The target was TehB, a putative S-adenosyl-L-methionine-dependent methyltransferase. Its site consisted of strands and neighbouring loops, with aromatic and other hydrophobic side chains lying among polar and charged ones.

Target sequence: MILSIPVHFRHTRSTPFWTRETVPQALLTHHNTKQGVYGRLSVMQGAVKYFGFASEHDTTPEMEVVIEAGHFGISPPQYWHRIELLTEDTYFNLDFFADPNEILEGKGIGQVVSS

Starting minibinder, 94 residues: GEVKLIIKVKESDNKLFFEFARKFQKKNPKVAELAMREQTMSNMGGGKPFKLSKKDKKEVKSPNYKKKAKEFLKELKKYFEERGKEVSFEIIEN

The two are predicted to dock like this:
């Protein structure tokens, strides 16, 4: 996975830091970001396993990567993925980035599949 | 002004830095939180800056935050030195 957010994209929002006890359930199932919105998952402690899928309905990931403490991973716009917190002490947050000059089609809110 | 920490840690010592920051976070959550976020951006090149919330912008301008940031750096240096490790840093204030 290429770890690059386009230069002209700007930060729009951060989430709080999450633990196993506080992580939103939506992140543990297939989800994506809105059109035009990149996500960055930064791991402060422990490790997060990231699973990427070709579609909302695929159960077999097309890619997997472990993001360890001190590192981040990038989710391209609309890319279906989910995560797994690999250790009891895993601690991480998300940041979102969008092009301030784009049409508002990429409003930040992604889709979530609750199963 | 607005206080920001720049911390330079050898790649092999990143785990030690985050262990320290998580421990210090119990004393003062915001200083440690922002230091950890900045460090992850520094580690991987191409890390884009995050925007501080309105509340956080107010906090990082406060004298109390500056005091806690200095305490964070002093304790960070001690933690590394006790383990035979080097760390460098600076405080930037706008």
């Amino acid at each position: 996975m290429i770890l690059s957010i386009p230069v002209h994209f700007r930060h729009t929002r951060s989430t709080p830091f999450w633990t196993r006890e506080t992580v939103p359930q939506a992140l543990l199932t297939h989800h994506n970001t809105k059109q035009g919105v990149y996500g960055r998952l930064s791991v402060m402690q422990g490790a997060v396993k990231y699973f990427g899928f070709a579609s909302e309905h695929d159960t077999t990931p097309e890619m997997e990567v472990v993001i360890e403490a001190g590192h981040f991973g990038i989710s391209p716009p609309q890319y279906w993925h989910r995560i797994e917190l690999l250790t009891e002490d895993t601690y991480f947050n998300l940041d979102f980035f969008a092009d301030p000059n784009e049409i508002l089609e990429g409003k930040g809110i992604g889709q979530v599949v609750s199963s | 002004g607005e206080v920001k920490l720049i911390i330079k840690v050898k790649e092999s010592d990143n785990k030690l830095f985050f262990e320290f920051a998580r421990k210090f976070q119990k004393k003062n959550p915001k200083v440690a939180e922002l230091a950890m976020r900045e460090q992850t951006m520094s580690n991987m090149g191409g890390g884009k800056p995050f925007k501080l919330s309105k509340k956080d912008k107010k906090e990082v301008k406060s004298p109390n935050y500056k005091k806690k940031a200095k305490e964070f750096l002093k304790e960070l240096k001690k933690y590394f030195e006790e383990r035979g490790k080097e760390v460098s840093f600076e405080i930037i204030e706008n």

All structures, and all verdicts on whether binding rose, fell or held, came from computation rather than measurement. The starting binder met the site with helix 1, helix 2 and the loop after helix 2. Each mutant was made from the best design so far, called the template.

The first mutant was G45A/N64D. Loop residue G45 had only grazed target F72, and N64 in helix 4 had no stable target contact. Applied to this binder, the pair was predicted to benefit binding, and the mutant became the template. A45 rested against target R40 while D64 stayed off the interface, and binder K15 gained contact with target A69. The added methyl group may have helped seat the loop, though it was not tested alone.

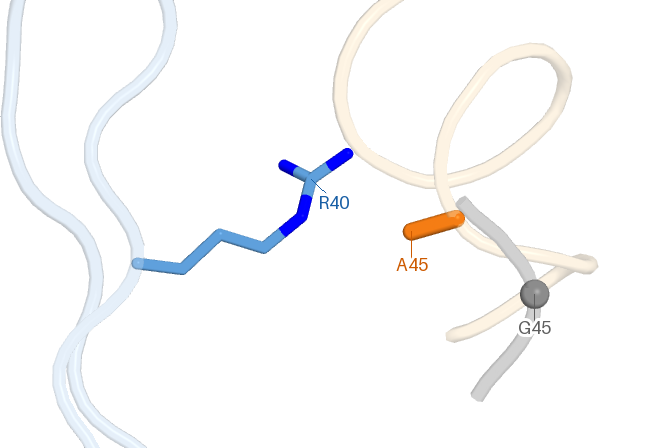
G45A beside target R40, with the old side chain in gray, the new one in orange and the target in blue. Dashes in these pictures mark polar contacts in a single prediction; the text counts only contacts that most of the models share.

In K15Y/R37S, K15 of helix 1 had lain against target A69, while R37 of helix 2 had touched target F17 and hydrogen-bonded to the backbone of target T15. After these mutations the binder was expected to bind far more loosely, and the template was kept. The mutant could not be placed reliably on the target, so no new contacts explained the result. Serine was presumably too short to do the arginine's work.

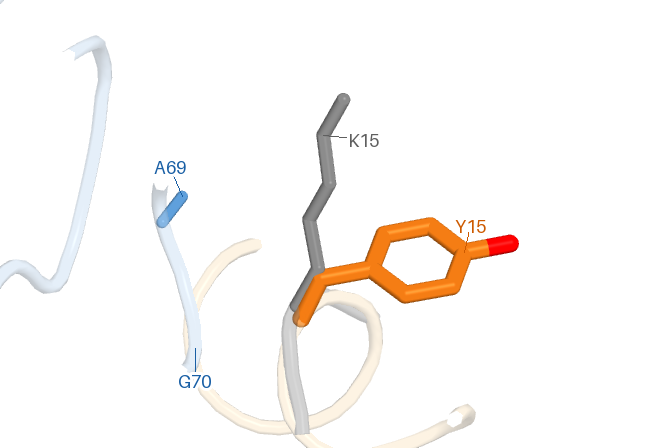
K15Y overlaid on the template's pose, near target A69 and G70.

F18Y/K48L changed a helix 1 ring that sat against target M44 and G70, and a loop lysine that touched target I5 and F97 and hydrogen-bonded to the backbone of target F9. As modelled, the pair left the binder holding the target more tightly, and it was carried forward. Y18 kept the ring's partners, L48 made no lasting contact, and binder M36 reached target M44. These contacts did not clearly account for the gain, but the lysine's hydrogen bond appeared dispensable.

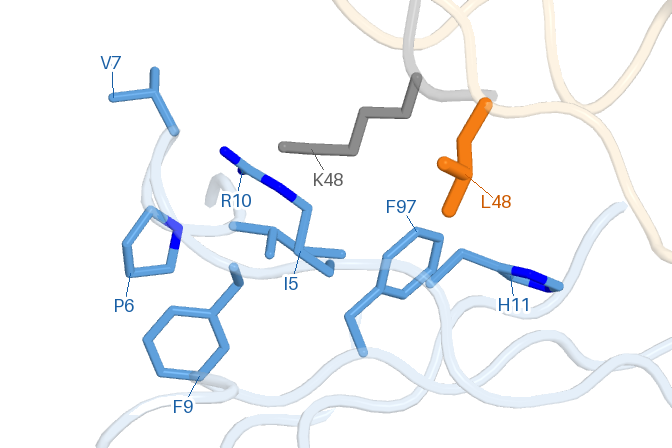
K48L with target I5, V7, F9, R10, H11 and F97.

R22G/R37L replaced two arginines. R22 in helix 1 had hydrogen-bonded to target Q45 and leaned on target Y91, and R37 had engaged target T15 and F17. The pair was predicted to be very detrimental to binding and was dropped. G22 scarcely reached target Q45, while L37 met target F17 and M44 but lacked the backbone hydrogen bond. Lost polar contacts, or glycine's tendency to destabilize a helix, could have been responsible.

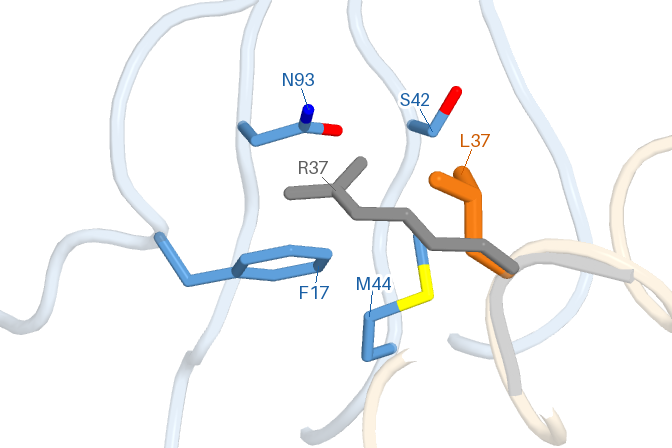
R37L among target F17, S42, M44 and N93.

In M41L/I91L, M41 of helix 2 had touched target H11 and D95, and I91 of strand 2 lay outside the interface. After these mutations the binder was predicted to bind tighter, and it became the template. L41 kept the same partners, L91 stayed off the target, and binder L48 picked up target R10. Leucine, less flexible than methionine, may have filled the space at a lower entropic cost, although an effect of L91 on the fold was also possible.

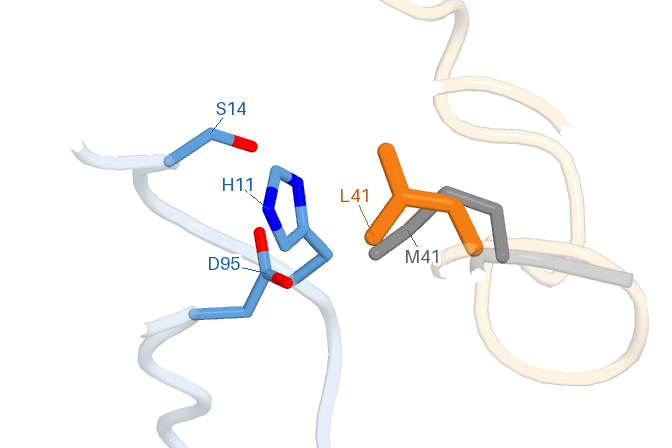
M41L beside target H11, S14 and D95.

K15M/R22M removed positive charges from helix 1, where K15 had met target A69 and R22 had met target Q45 and Y91. This left the computed binding much weaker, so the template stood. Both methionines kept those neighbours, but the hydrogen bond to target Q45 disappeared, and binder L48 lost target R10 and H11. Flexible hydrophobic chains alone were apparently not enough along this helix.

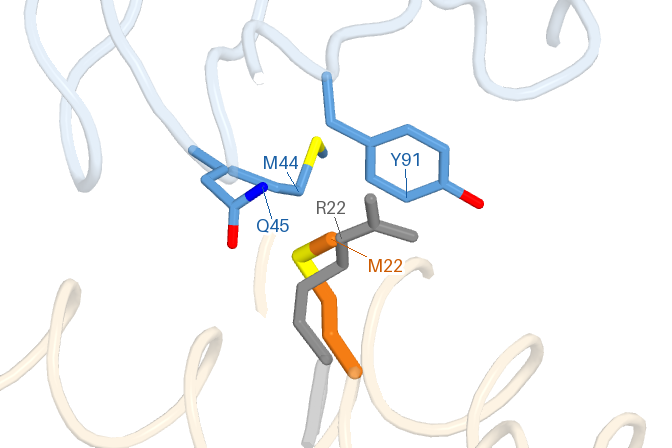
R22M facing target M44, Q45 and Y91.

E33M/L41V altered helix 2, where E33 had rested on target F17 and L41 on target H11 and D95. Applied to the template, the pair was predicted to harm binding severely and was not kept. M33 still touched target F17, but V41 only brushed target R40 and F72. The binder shifted, and its N14 and K15 came away from target G70 and A69. Valine, shorter than leucine and less suited to helices, may have failed to anchor the pose.

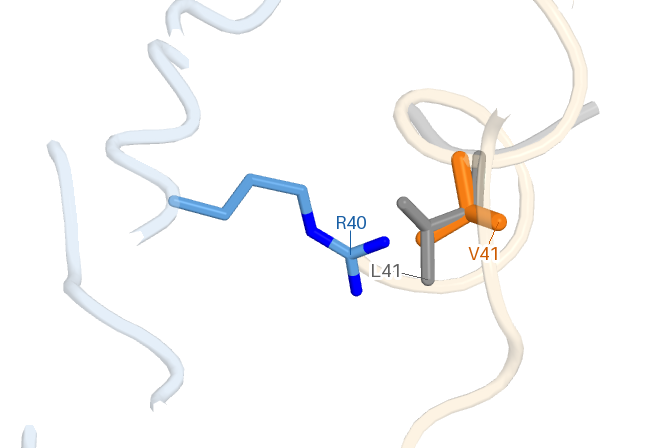
L41V near target R40.

In Q25F/L41R, Q25 of helix 1 had hydrogen-bonded to target Y91, and L41 had contacted target H11 and D95. Afterwards the binder was expected to bind far more loosely, and the mutant was discarded. F25 found no stable partner, R41 just skimmed target R40, and the pose moved, again releasing target A69 and G70. Plausible causes were the missing hydrogen bond and a positive charge placed near a target arginine.

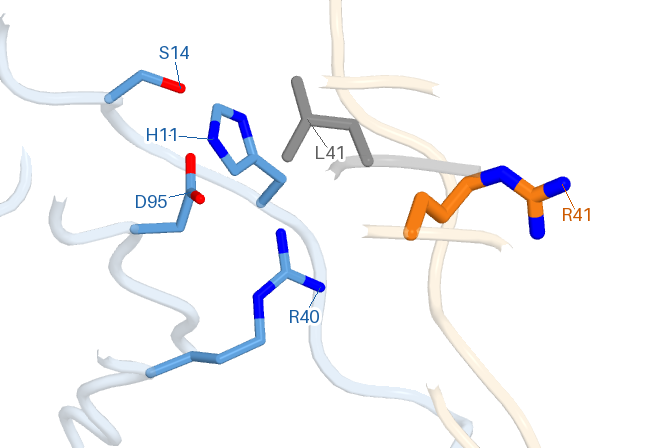
L41R with target H11, S14, R40 and D95.

Q25E/T40E put acids in place of Q25, the partner of target Y91, and of T40, which had sat in helix 2 against target S42 and M44. The pair was predicted to leave the binder holding on much less tightly, and the template was unchanged. No dependable pose emerged. Burying a carboxylate at binder position 40 might have been costly, but there were no contacts to check this against.

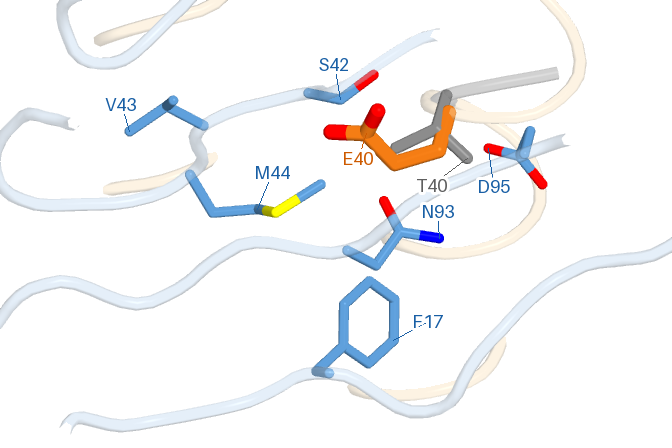
T40E overlaid on the template's pose, near target S42, M44, N93 and D95.

R22S/M44E changed the arginine facing target Q45 and Y91 along with the binder's own M44, a loop residue lying against target I5, R40 and F97. The pair was predicted to be strongly detrimental to binding and was set aside. S22 made only glancing contacts, and E44 retained target R40 alone. An acid beside that arginine apparently could not make up for the packing lost at both positions.

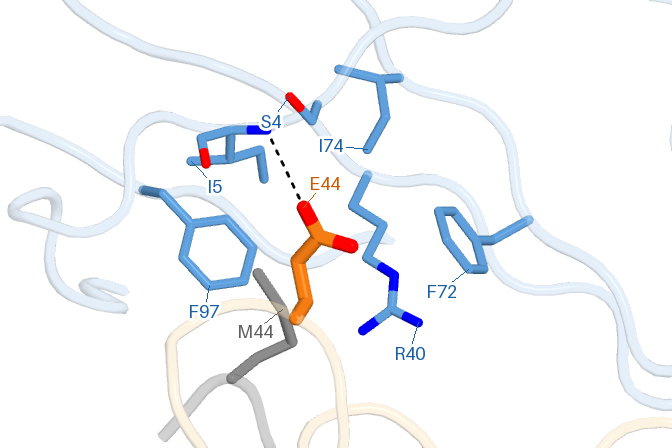
Binder M44E with target I5, R40, F72 and F97.

In R22V/T40Q, R22 had again engaged target Q45 and Y91, and T40 had touched target S42 and M44. After these mutations the binder was expected to bind tighter, and it became the template. V22 nestled against the arginine's former partners without a hydrogen bond. Q40 kept target S42, hydrogen-bonded to target N93 and, through its own backbone, bonded to target R40. Binder Y18 gained target V43, while binder L41 and L48 gained target F97. Glutamine's uncharged polar reach and valine's compactness may together have seated both helices better.

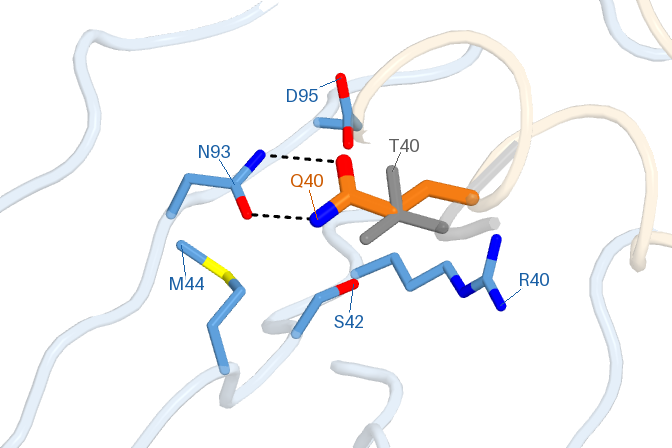
T40Q among target R40, S42, M44, N93 and D95.

L5I/K61E involved residues of strand 1 and helix 3, neither in regular contact with the target. The pair left the predicted binding much weaker and was rejected. The new residues also stayed off the interface, yet binder Y18 lost target V43 and binder L41 lost target F97. Direct contacts offered no explanation, though altered internal packing or charge could have acted indirectly.

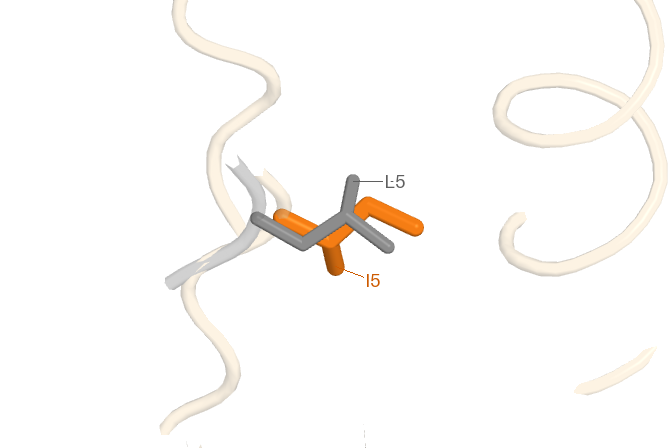
Binder L5I, with no target residue close enough to be drawn.

V22R/R83K restored arginine where V22 had touched target Q45 and Y91, and changed a helix 4 residue away from the interface. Applied to the template, it was predicted to be detrimental to binding and was not adopted. R22 regained its hydrogen bond to target Q45 and K83 made no stable contact, but binder Y18 lost target V43. The hydrogen bond may have come at the expense of nearby packing.

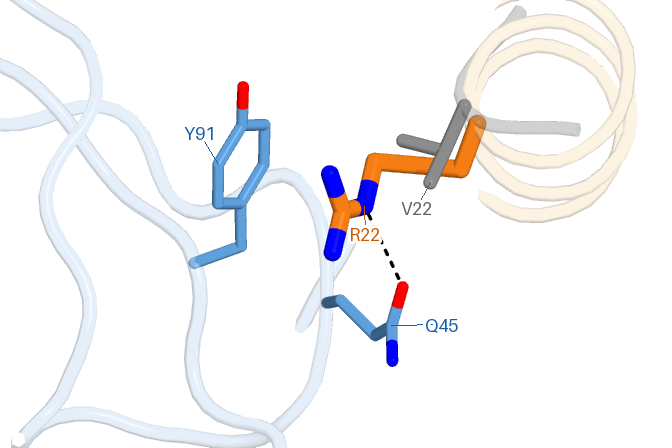
V22R beside target Q45 and Y91.

V22R/E86K paired the same replacement of V22 with a charge reversal at a loop residue that had no target partner. After this the binder was predicted to bind more loosely, and the template remained. R22 again bonded to target Q45, K86 stayed clear of the target, and binder Y18 and L48 lost target V43 and F97, respectively. The repetition cast suspicion on the arginine.

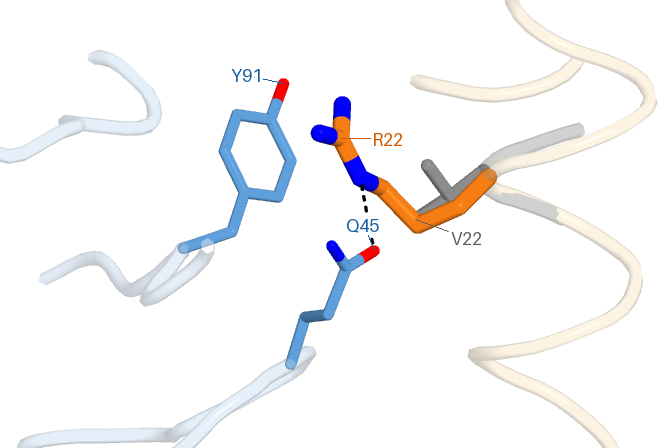
V22R facing target Q45 and Y91.

K10P/V22R combined that change opposite target Q45 and Y91 with proline at another noncontacting loop position. As modelled, it left the binder attached far less tightly, and it was dropped. P10 did not engage the target, and the contact changes matched those of the previous mutant. Proline may have added loop strain. Although never tried alone, V22R consistently accompanied the loss of target V43, suggesting that valine fitted this template better.

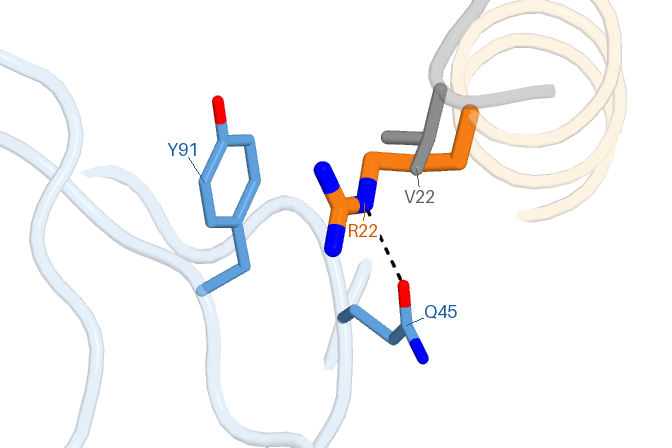
V22R with target Q45 and Y91.

In K30I/F50S, K30 of helix 2 had no lasting target contact, whereas loop residue F50 had lain against target H11. The pair was predicted to hurt binding greatly and was not retained. I30 remained off the interface, and S50 hardly reached the histidine. Loss of aromatic packing was the simplest interpretation, though I30 could have contributed.

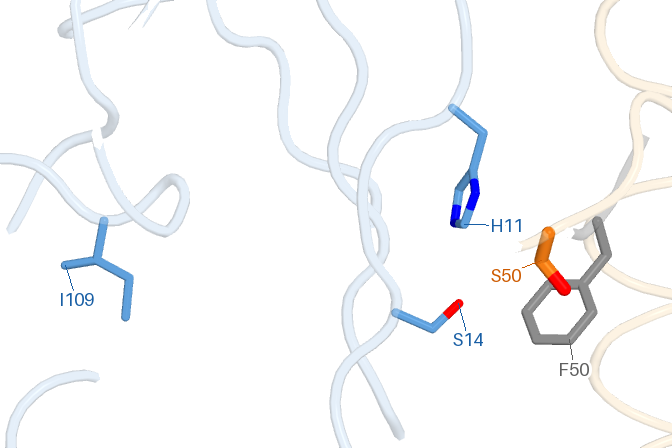
F50S near target H11, S14 and I109.

Y18F/Q40M changed the tyrosine against target V43, M44 and G70 and the glutamine engaging target R40, S42 and N93. After these mutations the binder was expected to bind much more loosely, so the template was kept. F18 lacked the contact with target V43, and M40 touched target S42, M44, G70 and H71 without hydrogen bonds. The pose shifted, taking binder N14 and K15 off target G70 and A69. The glutamine's polar bonds may have been keeping the binder aligned.

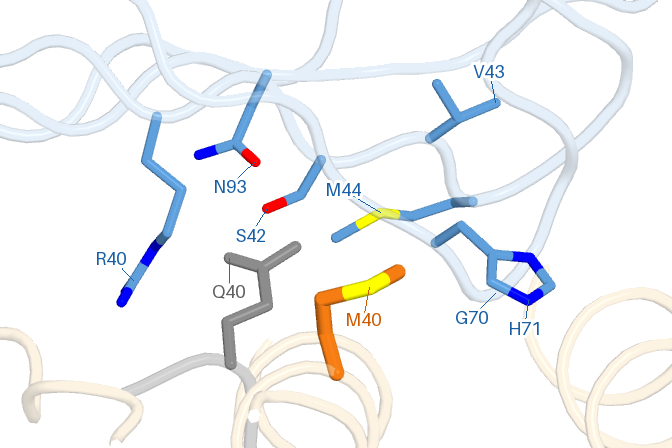
Q40M among target R40, S42, M44, G70, H71 and N93.

In L41V/K51E, L41 had pressed against target H11 and F97, while loop residue K51 had only grazed target I109. The pair left the computed binding far weaker and was discarded. The backbone of E51 hydrogen-bonded to target H11, but V41 made no stable contact, and the binder moved, separating its N14 from target G70. As with the earlier L41V mutant, valine seemed too short for this position.

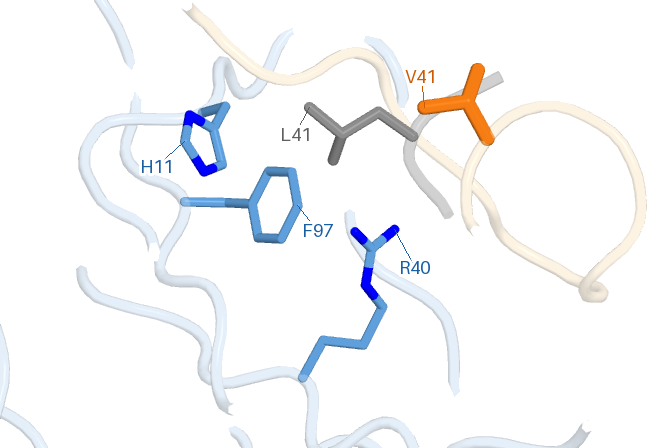
L41V beside target H11, R40 and F97.

The best design overall was the template produced by R22V/T40Q. It carried F18Y/R22V/T40Q/M41L/G45A/K48L/N64D/I91L and was predicted to bind far better than the starting binder.

Final sequence: GEVKLIIKVKESDNKLFYEFAVKFQKKNPKVAELAMREQQLSNMAGGLPFKLSKKDKKEVKSPDYKKKAKEFLKELKKYFEERGKEVSFELIEN

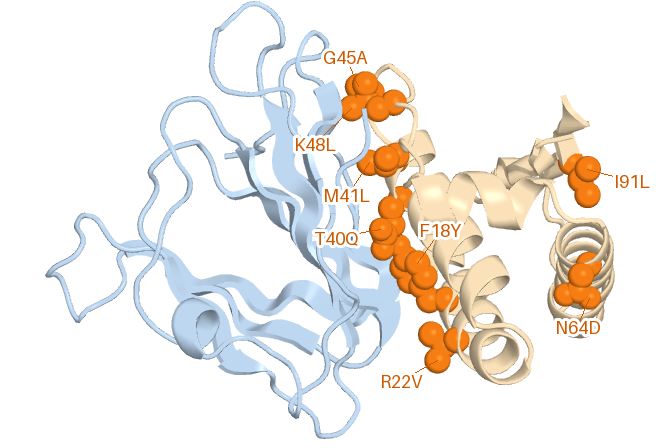
The final complex, with the target in pale blue, the binder in pale orange and side chains that differ from the start as orange spheres.

Because mutations came in pairs, preferences at single positions remained inferences. On binder helix 1, the predictions favored a tyrosine at 18 against target V43, M44 and G70, a compact hydrophobic residue at 22 against target Q45 and Y91, and a neutral hydrogen-bonding residue at 25, with N14 and K15 staying on target G70 and A69. On helix 2, they favored arginine at 37 reaching the target T15 backbone, an uncharged amide at 40 for target N93, and leucine at 41 against target H11 and F97. In the binder's loop, they favored a long hydrophobic residue at 44, alanine at 45 and an aromatic ring at 50 for target H11. They argued against acids at binder positions 40 and 44, methionine at 40, valine or arginine at 41, very small residues at 22, 37 or 50, and any assumption that mutations outside the interface were harmless.